Biochemist: What is the target, and where does the antibody sit on it?

Structural biologist: It is a nucleotidyltransferase family protein from Betaproteobacteria. The antibody Fv covers a site made of a helix face, neighbouring strands and their adjoining loops. All structures and binding outcomes here are computed predictions, not assay results.

Biochemist: The target sequence is: MLAGLILAAGQARRFGQDKRAALLPNGQPMLAHVLSQYRAACPALWVVTPPDDVLGTALCAAVGALQVVNPEATQGLGSSLACGIRAIQASPKASRFKGVIIGLADMPAVDTVLIERLTQAMLTDGARRPVVPVVFSAMGQPPQMGHPRLLPAHDFPKLATLSGDKGAQAVVDWSQALQIEADPTAVLQDIDTPDDLERLRHR

The starting Fv is: VH: EVQLVESGGGLIQPGGSLRLSCAASGLTVRHYAMSWVRQAPGKGLEWVSVLRLRDRAHYAGSVKGRFTISRDNSKNTLYLQMNSLRAEDTAVYYCARGFSVTILYVWGQGTTVTVSS VL: DIQMTQSPSSLSASVGDRVTITCRASQSITNFLNWYQQKPGKAPKLLIYAASTLQSGVPSRFSGSGSGTDFTLTISSLQPEDFATYYCQQGYDKFRFTFGPGTKVDIK

Predicted starting complex, target first:
């Protein structure tokens, strides 16, 4: 099986308020919707939040996700990823996970169907290499890699050492990853503005 | 549990048309890259066409302009429309499902097209 | 297009022999190289993908190696059910897949 990991500790600053609480066209808070999509595909789901995160605590409880508080959340995504991986490694069931699917809290167009396709690709490979969603260009340019990203369990020790803002690309060779074609609006576009939210209305 | 079943082959005269079908079970065709691959008698495998997500289609040079790949999501079926058939199009035609776009993970058993006067 | 060649085009071997088939790409394809087995009258079957990863259910006597332009399929001890034609295929170009011409392995 794969562990699910949502990075939700670096949000809110750009809206002047917590954008994870922003309502999607379906009436759900953005974070609640994101967690529901991953929870449906992941038997075990961890969510990395900043300290004193009342919203994150409530939403993790509502969907049955495991909250991981990152006291160093302001240092960047690398510290949050490492924090989440250490929590997965500390789980009583850690040896059962073949890898992890790492999602971002501000990408609500990633749905359970895509998550299951990516998970199945990693499990079929025997979890030997990373899996990434990609968008191919018709002009022969390199594909664009999107999110979520999947990493095998043998990468966990390296990921657990990340700090600051250095992401998985500092320690993972993505040139060998399995590439799974996906819709660009699902895997490339984060939500930064109210107009971004309105575009999801028609998905 | 995944199965692909091709049909629609037969004997046709040069210049004629045929439509091949590939009925899928155990998978949803619109979620995967789906390919046609052919094999002329006594020859090797030749990729013909792929239908990617959002119906992006690509063709081998030998069939471009004459063949059209498509799908009907309500019937979970892939099609290959073959027009202006030539003797060199005589082959067994296989449909195949991509695993990582270009890894042909699941194959059908094929349908035979014979183009002869 | 990326041209794929295979060597030899055919070979004869006995049960128990070690068999080696090579595949060469006209440019680097990194590890995006797949191997297929085809028995007479049957559809091709995926054996190996990503140069060296065995498909589920493929016997461990099959192995693949290589990266870049040069790739090898090895059968460590040939069995009666292994007499077939073997094809390599590049998956590097997402819009134009290319197969090698095939290698026929016959009983001696």
């Amino acid at each position: 099986m794969l562990a699910g990991l949502i990075l939700a500790a670096g949000q809110a600053r750009r809206f002047g308020q917590d954008k994870r609480a922003a309502l999607l066209p379906n009436g759900q808070p953005m974070l609640a919707h994101v967690l529901s999509q991953y929870r449906a595909a992941c038997p075990a789901l961890w969510v990395v939040t900043p300290p004193d995160d009342v919203l994150g605590t409530a939403l993790c409880a509502a969907v049955g996700a495991l909250q991981v508080v990152n006291p160093e959340a302001t240092q960047g995504l690398g510290s949050s990823l490492a924090c989440g991986i250490r929590a997965i490694q500390a789980s009583p069931k850690a040896s059962r996970f073949k890898g992890v699917i790492i999602g971002l809290a501000d990408m609500p167009a990633v749905d359970t169907v895509l998550i299951e396709r990516l998970t199945q690709a990693m499990l079929t490979d025997g979890a030997r290499r990373p899996v990434v969603p990609v968008v191919f260009s018709a002009m022969g340019q390199p594909p664009q890699m999107g999110h979520p990203r999947l990493l095998p369990a043998h990468d966990f020790p390296k990921l657990a050492t990340l700090s600051g803002d250095k992401g998985a690309q500092a320690v993972v060779d993505w040139s060998q990853a399995l590439q799974i074609e996906a819709d660009p609006t699902a895997v490339l576009q984060d939500i930064d503005t109210p107009d971004d939210l309105e575009r999801l209305r028609h998905r | 549990e995944v199965q692909l079943v091709e049909s629609g082959g037969g004997l046709i005269q040069p210049g004629g048309s045929l439509r091949l079908s590939c009925a899928a079970s155990g998978l949803t065709v619109r979620h995967y890259a789906m390919s046609w691959v052919r094999q002329a008698p006594g020859k090797g495998l030749e990729w013909v066409s792929v239908l990617r997500l959002r119906d992006r289609a690509h063709y081998a040079g030998s069939v471009k302009g004459r063949f059209t790949i498509s799908r009907d999501n309500s019937k979970n079926t892939l099609y290959l429309q073959m027009n202006s058939l030539r003797a060199e199009d005589t082959a067994v035609y296989y449909c195949a499902r991509g695993f990582s776009v270009t890894i042909l993970y699941v194959w059908g058993q094929g349908t035979t097209v014979t183009v002869s006067s | 297009d990326i041209q794929m060649t295979q060597s030899p085009s055919s070979l004869s071997a006995s049960v128990g022999d070690r068999v080696t088939i090579t595949c060469r790409a006209s440019q680097s394809i990194t590890n995006f190289l797949n191997w297929y087995q085809q028995k007479p009258g049957k559809a091709p079957k995926l054996l190996i993908y990503a140069a060296s990863t065995l498909q589920s259910g493929v016997p461990s006597r099959f192995s693949g190696s290589g990266s870049g332009t040069d790739f090898t399929l090895t059968i460590s001890s040939l069995q009666p059910e292994d007499f077939a034609t073997y094809y390599c295929q590049q998956g590097y170009d997402k819009f134009r897949f290319t197969f090698g011409p095939g290698t026929k392995v016959d009983i001696k």

Numbering runs sequentially along each chain. Binder residues carry VH or VL, and the rest belong to the target. Is the VL F95→Y mutant predicted to hold on as well as the start, our baseline?

Structural biologist: No, far less well. VL F95, in CDR-L3, rests against target F136, S137 and A138, whereas the mutant has no reliable pose. Tyrosine adds only a hydroxyl, so this spot may lack room or a partner for a polar tip.

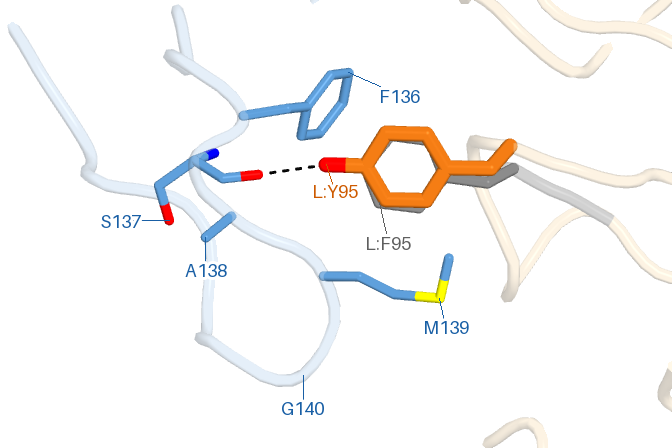
VL F95→Y near target F136, S137, A138 and M139, with the old side chain gray, the new one orange and target residues blue. These views use one predicted model apiece and draw its polar contacts as dashes; only those that persist from model to model count as bonds in the text.

Biochemist: Can VH R52→N be regarded as beneficial for engaging the target?

Structural biologist: No, it is predicted to be highly detrimental. VH R52, in CDR-H2, lies against target E181 and forms a salt bridge with it. Asparagine is shorter and neutral, and the mutant cannot be placed with confidence. Losing the charge pair is the likely cause.

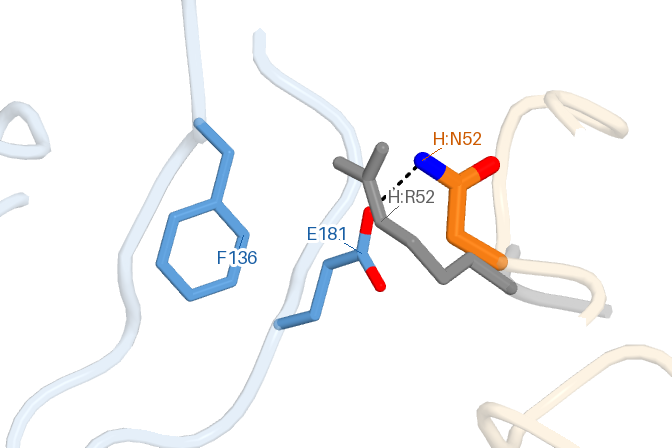
VH R52→N beside target F136 and E181.

Biochemist: With VH F99→V, would the binder hold on more firmly?

Structural biologist: No, much less firmly, by prediction. The ring of VH F99, in CDR-H3, spans A121 and T124 on the target helix and L178 on a strand. No dependable pose emerges with valine, which is hydrophobic but probably too short to bridge them.

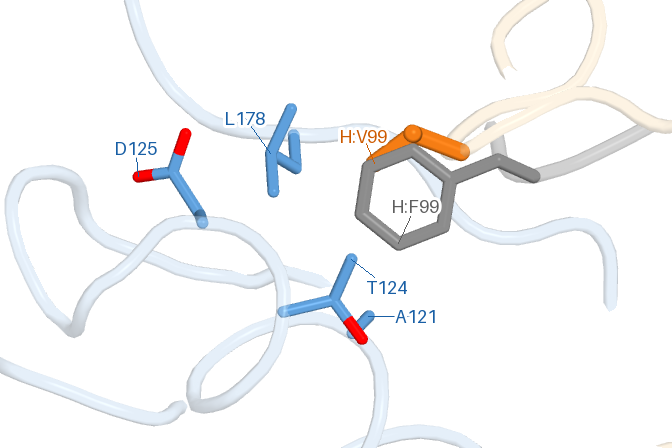
VH F99→V with target A121, T124, D125 and L178.

Biochemist: Is VH H31→D a stronger or weaker binder than the baseline?

Structural biologist: Far weaker, as modelled. VH H31, in CDR-H1, sits against target V113 and has a backbone hydrogen bond with R117. Aspartate might seem a natural partner for that arginine, but the mutant finds no convincing pose. A small charged group may be a poor replacement for a ring beside valine.

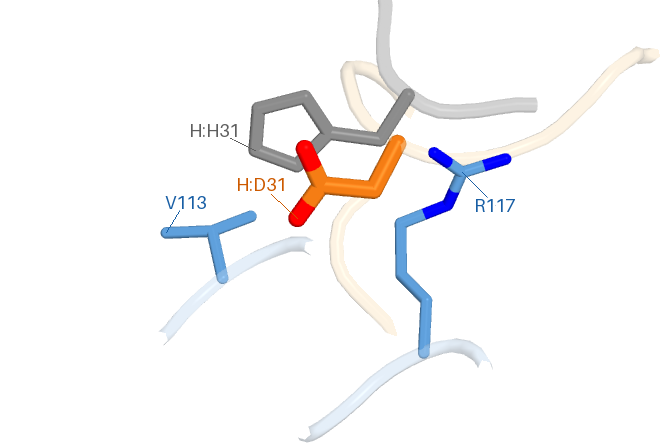
VH H31→D near target V113 and R117.

Biochemist: How does VH F99→K + VH Y105→S alter the interaction?

Structural biologist: The predicted interaction is greatly diminished. Both CDR-H3 rings lean on target T124, and VH F99 also covers A121 and L178. With a charged chain and a small polar one in their place, there is no trustworthy pose. Lost aromatic packing is plausible, though the two effects cannot be separated.

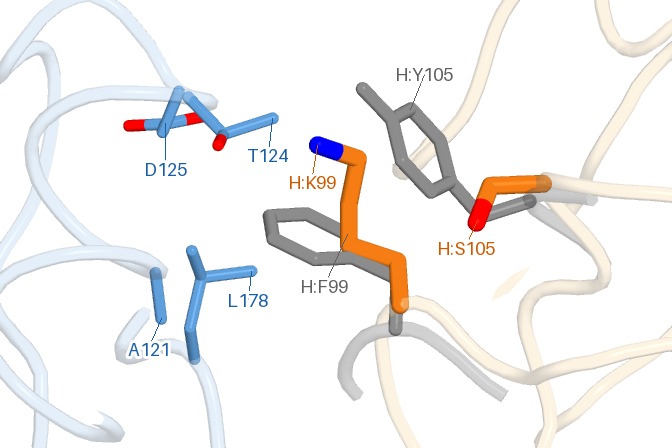
VH F99→K + VH Y105→S laid onto the earlier design's pose, with target A121, T124, D125 and L178.

Biochemist: Does VL F32→K + VL K94→P still hold the target as well as before?

Structural biologist: Yes, and it is predicted to hold better. VL F32, in CDR-L1, has no lasting contact, while the lysine just grazes target Q179. In CDR-L3, proline lies against target F136, as VL K94 does before the change. Proline may stiffen the loop and lysine may suit an exposed position, but neither can be credited alone. Both carry forward into the new baseline.

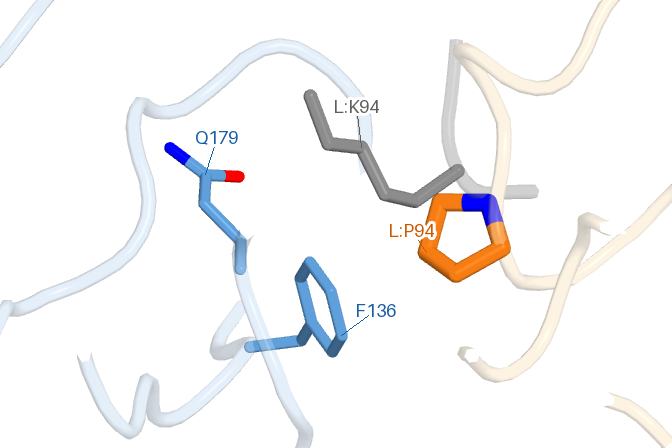
VL K94→P with target F136 and Q179.

Biochemist: Is VL T53→S beneficial for engagement?

Structural biologist: No, it is inconsequential in the prediction, so the baseline stays. VL T53, in CDR-L2, touches target R128 and hydrogen-bonds to R129. Serine keeps the hydroxyl and that bond but loses the packing. Meanwhile, framework residue VL Y49 gains a hydrogen bond to R128 and contact with L178, which may compensate.

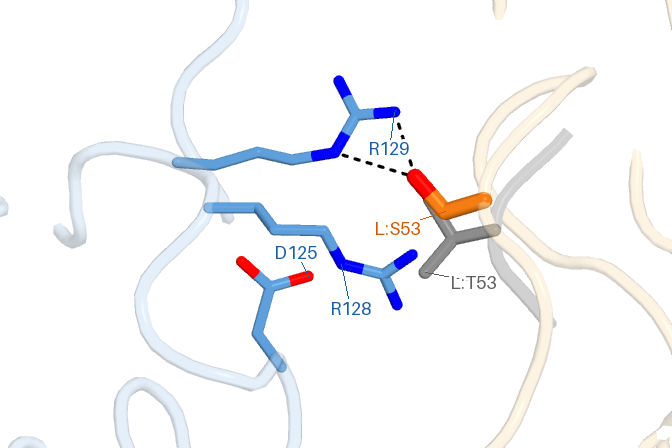
VL T53→S near target D125, R128 and R129.

Biochemist: Would VH A33→G give a firmer hold?

Structural biologist: No, the expected hold is about as firm as before. Neither alanine nor glycine makes steady contact with the target, so removing the methyl group seems to matter little. The baseline keeps alanine.

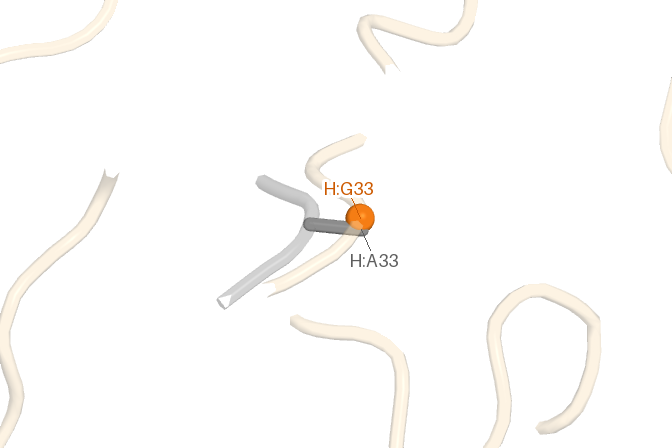
VH A33→G, with no target residue close enough to be drawn.

Biochemist: Is VH S100→I + VL T53→S stronger or weaker than the baseline?

Structural biologist: Weaker, by prediction. In this baseline VH S100, in CDR-H3, only brushes target Q179 and I180. Isoleucine presses against both and against L178, but VH F99 trades L178 for Q120, and VH Y105 loses T124. VL S53 again keeps the R129 bond without the R128 packing. Since that substitution is neutral alone, isoleucine is the likelier cause, perhaps because its bulk displaces the neighbouring rings.

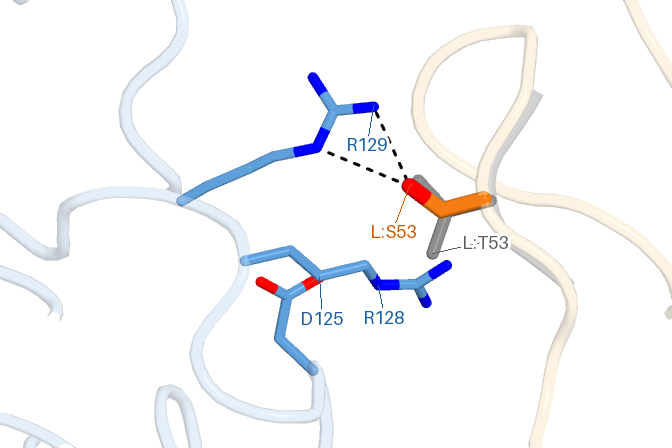
VL T53→S in the double mutant, with target D125, R128 and R129.

Biochemist: What does VH T102→S + VL T53→S do to the interaction?

Structural biologist: It leaves the computed interaction essentially unaltered, and neither substitution is kept. VH position 102, in CDR-H3, has no persistent contact with either side chain. VL S53 behaves as it does alone, holding R129 while VL Y49 picks up R128 and L178.

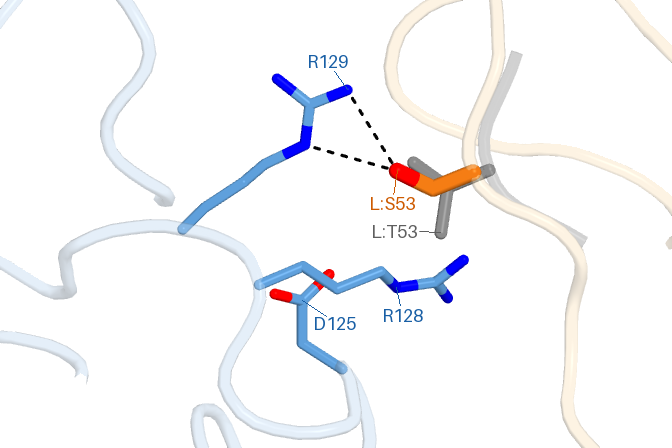
VL T53→S beside target D125, R128 and R129.

Biochemist: Does VH G98→D hold on as well as the baseline?

Structural biologist: Yes, and even better in the prediction, so it joins the baseline. Neither residue at this CDR-H3 position makes steady target contact. Further along the loop, however, VH S100 gains packing against L178, and VH V101 gains both packing and a backbone-to-backbone hydrogen bond with Q179. VL D93 loses contact with M139. Replacing flexible glycine may favor a loop shape that fits the target strand.

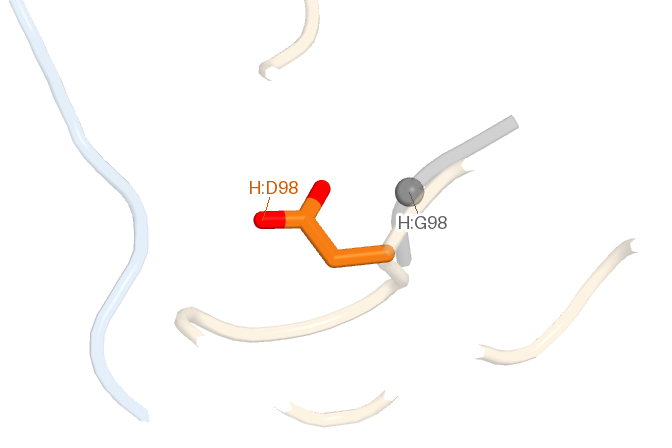
VH G98→D, with no target residue near enough to appear.

Biochemist: Can VH F99→S be considered beneficial?

Structural biologist: No, it is predicted to be detrimental. The ring's contacts with target A121, T124 and L178 give way to a faint touch on I180. VH S100 also loses L178 and VH Y105 loses T124, although VH V101 gains E181. As with valine, a smaller side chain seems unable to fill the space between helix and strand.

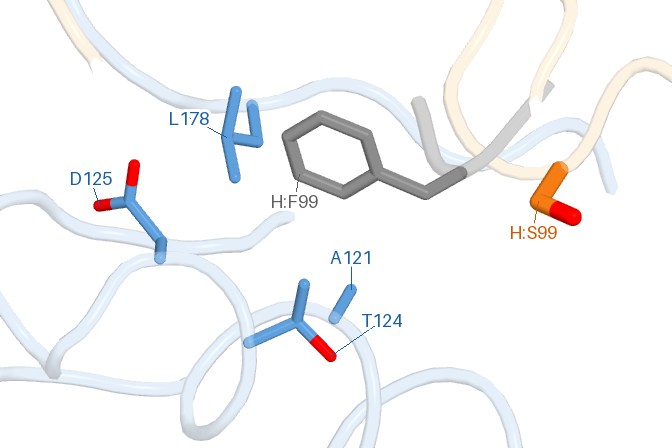
VH F99→S with target A121, T124, D125 and L178.

Biochemist: Would the binder grip more firmly with VL K32→R + VL Y49→F?

Structural biologist: No, far less firmly, as modelled. VL Y49 lies against target D125 and hydrogen-bonds to it, whereas phenylalanine, lacking the hydroxyl, contacts L178 instead. VL R32 only skims A177 and Q179, much as lysine skims Q179. VH F99 also loses L178, and VH Y105 loses T124. The missing D125 bond is a plausible cause, but arginine may contribute.

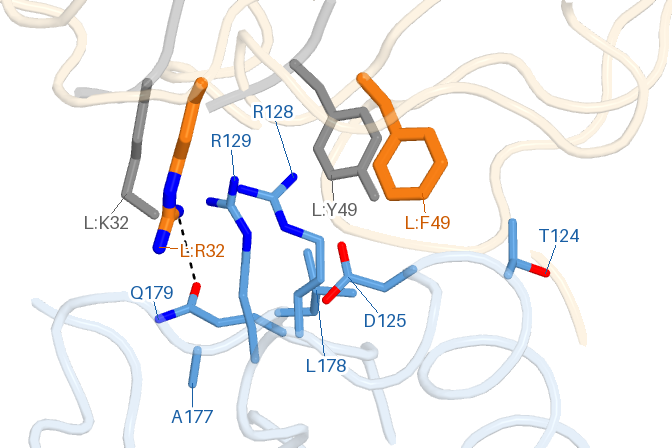
VL K32→R + VL Y49→F with target T124, D125, A177, L178 and Q179.

Biochemist: Is VL Y49→S stronger or weaker than the baseline?

Structural biologist: Its predicted binding is weaker. Serine gives up target D125 and hydrogen-bonds to R129, while VL T53 loses its R128 packing and R129 bond. Elsewhere, VH Y32 gains a hydrogen bond to Q120, and VH V101 swaps packing against Q179 for E181. A hydroxyl alone appears insufficient, and probably needs the ring to carry it out to D125.

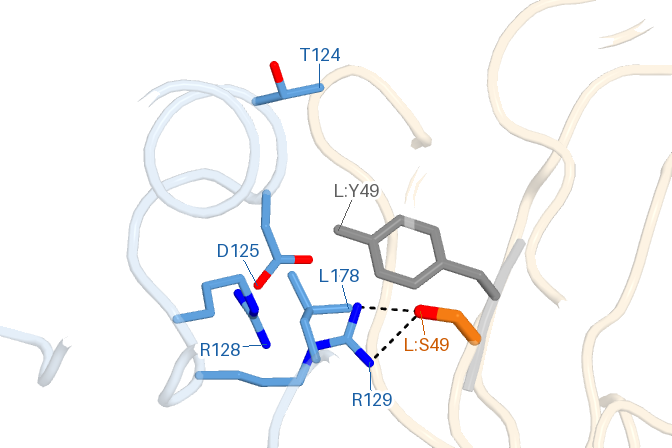
VL Y49→S near target D125, R128, R129 and L178.

Biochemist: How does VH V101→H + VL Y49→H change the interaction?

Structural biologist: It is sharply diminished in the prediction. VH H101 keeps target F136 and hydrogen-bonds to E181, but lacks valine's packing against Q179 and I180 and its backbone bond. VL H49 exchanges D125 for an R129 bond and contact with L178. VH R54 gains a salt bridge to D183, yet VH R52 loses its E181 packing, VH S100 loses L178, and VL N31 loses its bond to Q176. Either histidine could be disturbing the fit.

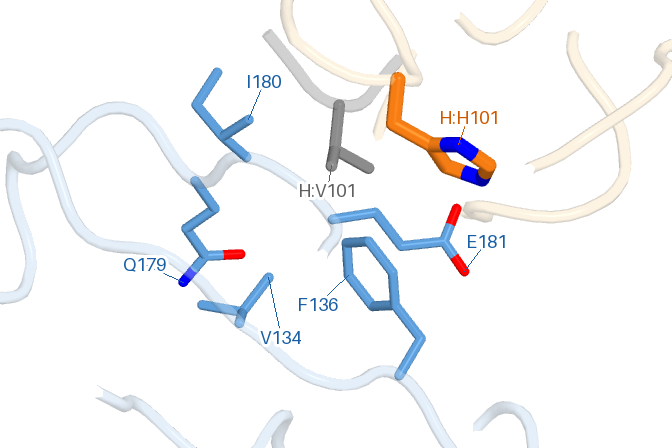
VH V101→H with target F136, Q179, I180 and E181.

Biochemist: Does VH Y32→D + VL T53→H hold on as well as before?

Structural biologist: No, it is expected to hold far less well. VH Y32, in CDR-H1, hardly reaches target R117, while aspartate forms a salt bridge with it. VL H53 touches and hydrogen-bonds to R129 and Q176, but lacks threonine's contact with R128. VH L53 and VH R54 gain contacts with D183, VL Y49 shifts its packing from D125 to L178, and VL F95 loses F136. With such gains alongside the losses, the contacts do not readily explain so large a drop.

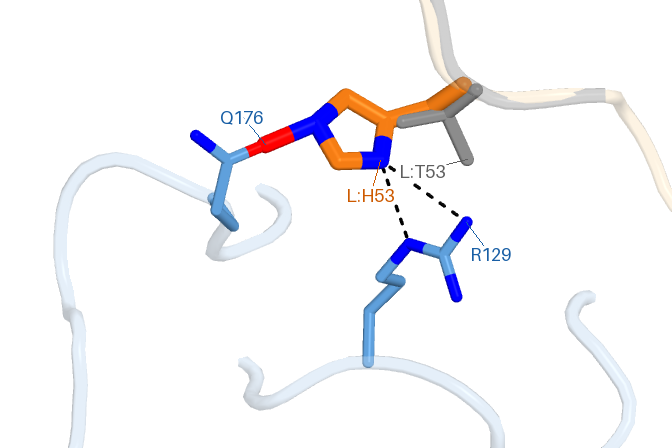
VL T53→H with target R129 and Q176, the old binder laid onto the new pose.

Biochemist: Which design is best overall?

Structural biologist: The one carrying VH G98→D + VL F32→K + VL K94→P. It is predicted to bind far better than the start, with moderate confidence in the modelled interface. Its sequence is: VH: EVQLVESGGGLIQPGGSLRLSCAASGLTVRHYAMSWVRQAPGKGLEWVSVLRLRDRAHYAGSVKGRFTISRDNSKNTLYLQMNSLRAEDTAVYYCARDFSVTILYVWGQGTTVTVSS VL: DIQMTQSPSSLSASVGDRVTITCRASQSITNKLNWYQQKPGKAPKLLIYAASTLQSGVPSRFSGSGSGTDFTLTISSLQPEDFATYYCQQGYDPFRFTFGPGTKVDIK

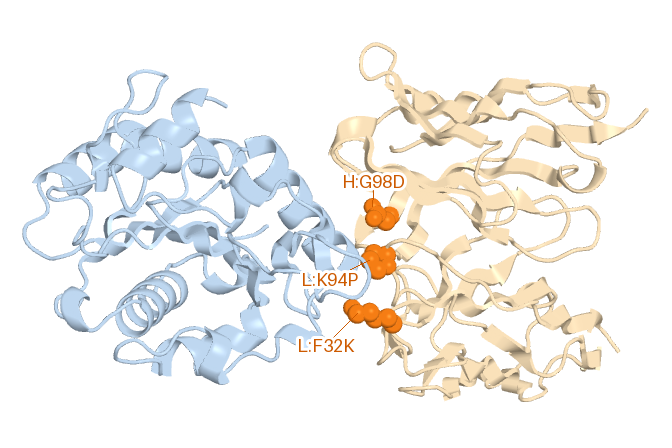
The whole final complex, with the target pale blue, the binder pale orange and the side chains that differ from the start as orange spheres.

Biochemist: What does this target want from a binder?

Structural biologist: The predictions favor a CDR-H3 that spans helix and strand. That means a large hydrophobic ring at VH 99 against A121, T124 and L178, with VH Y105 alongside. A small residue at VH 100 and valine at VH 101 follow the strand around Q179, apparently helped indirectly by aspartate at VH 98.

Around that core, they favor arginine at VH 52 for E181, histidine at VH 31 by V113, tyrosine at VL 49 for D125, and phenylalanine at VL 95 against F136. Threonine or serine at VL 53 serves R129, and VL K32 and VL P94 are favored as a pair.

They argue against shrinking VH F99 or VL Y49, putting asparagine at VH 52 or aspartate at VH 31, adding a hydroxyl to VL F95, and probably enlarging VH S100. Even a new salt bridge or extra packing is no promise of better predicted binding when established contacts give way.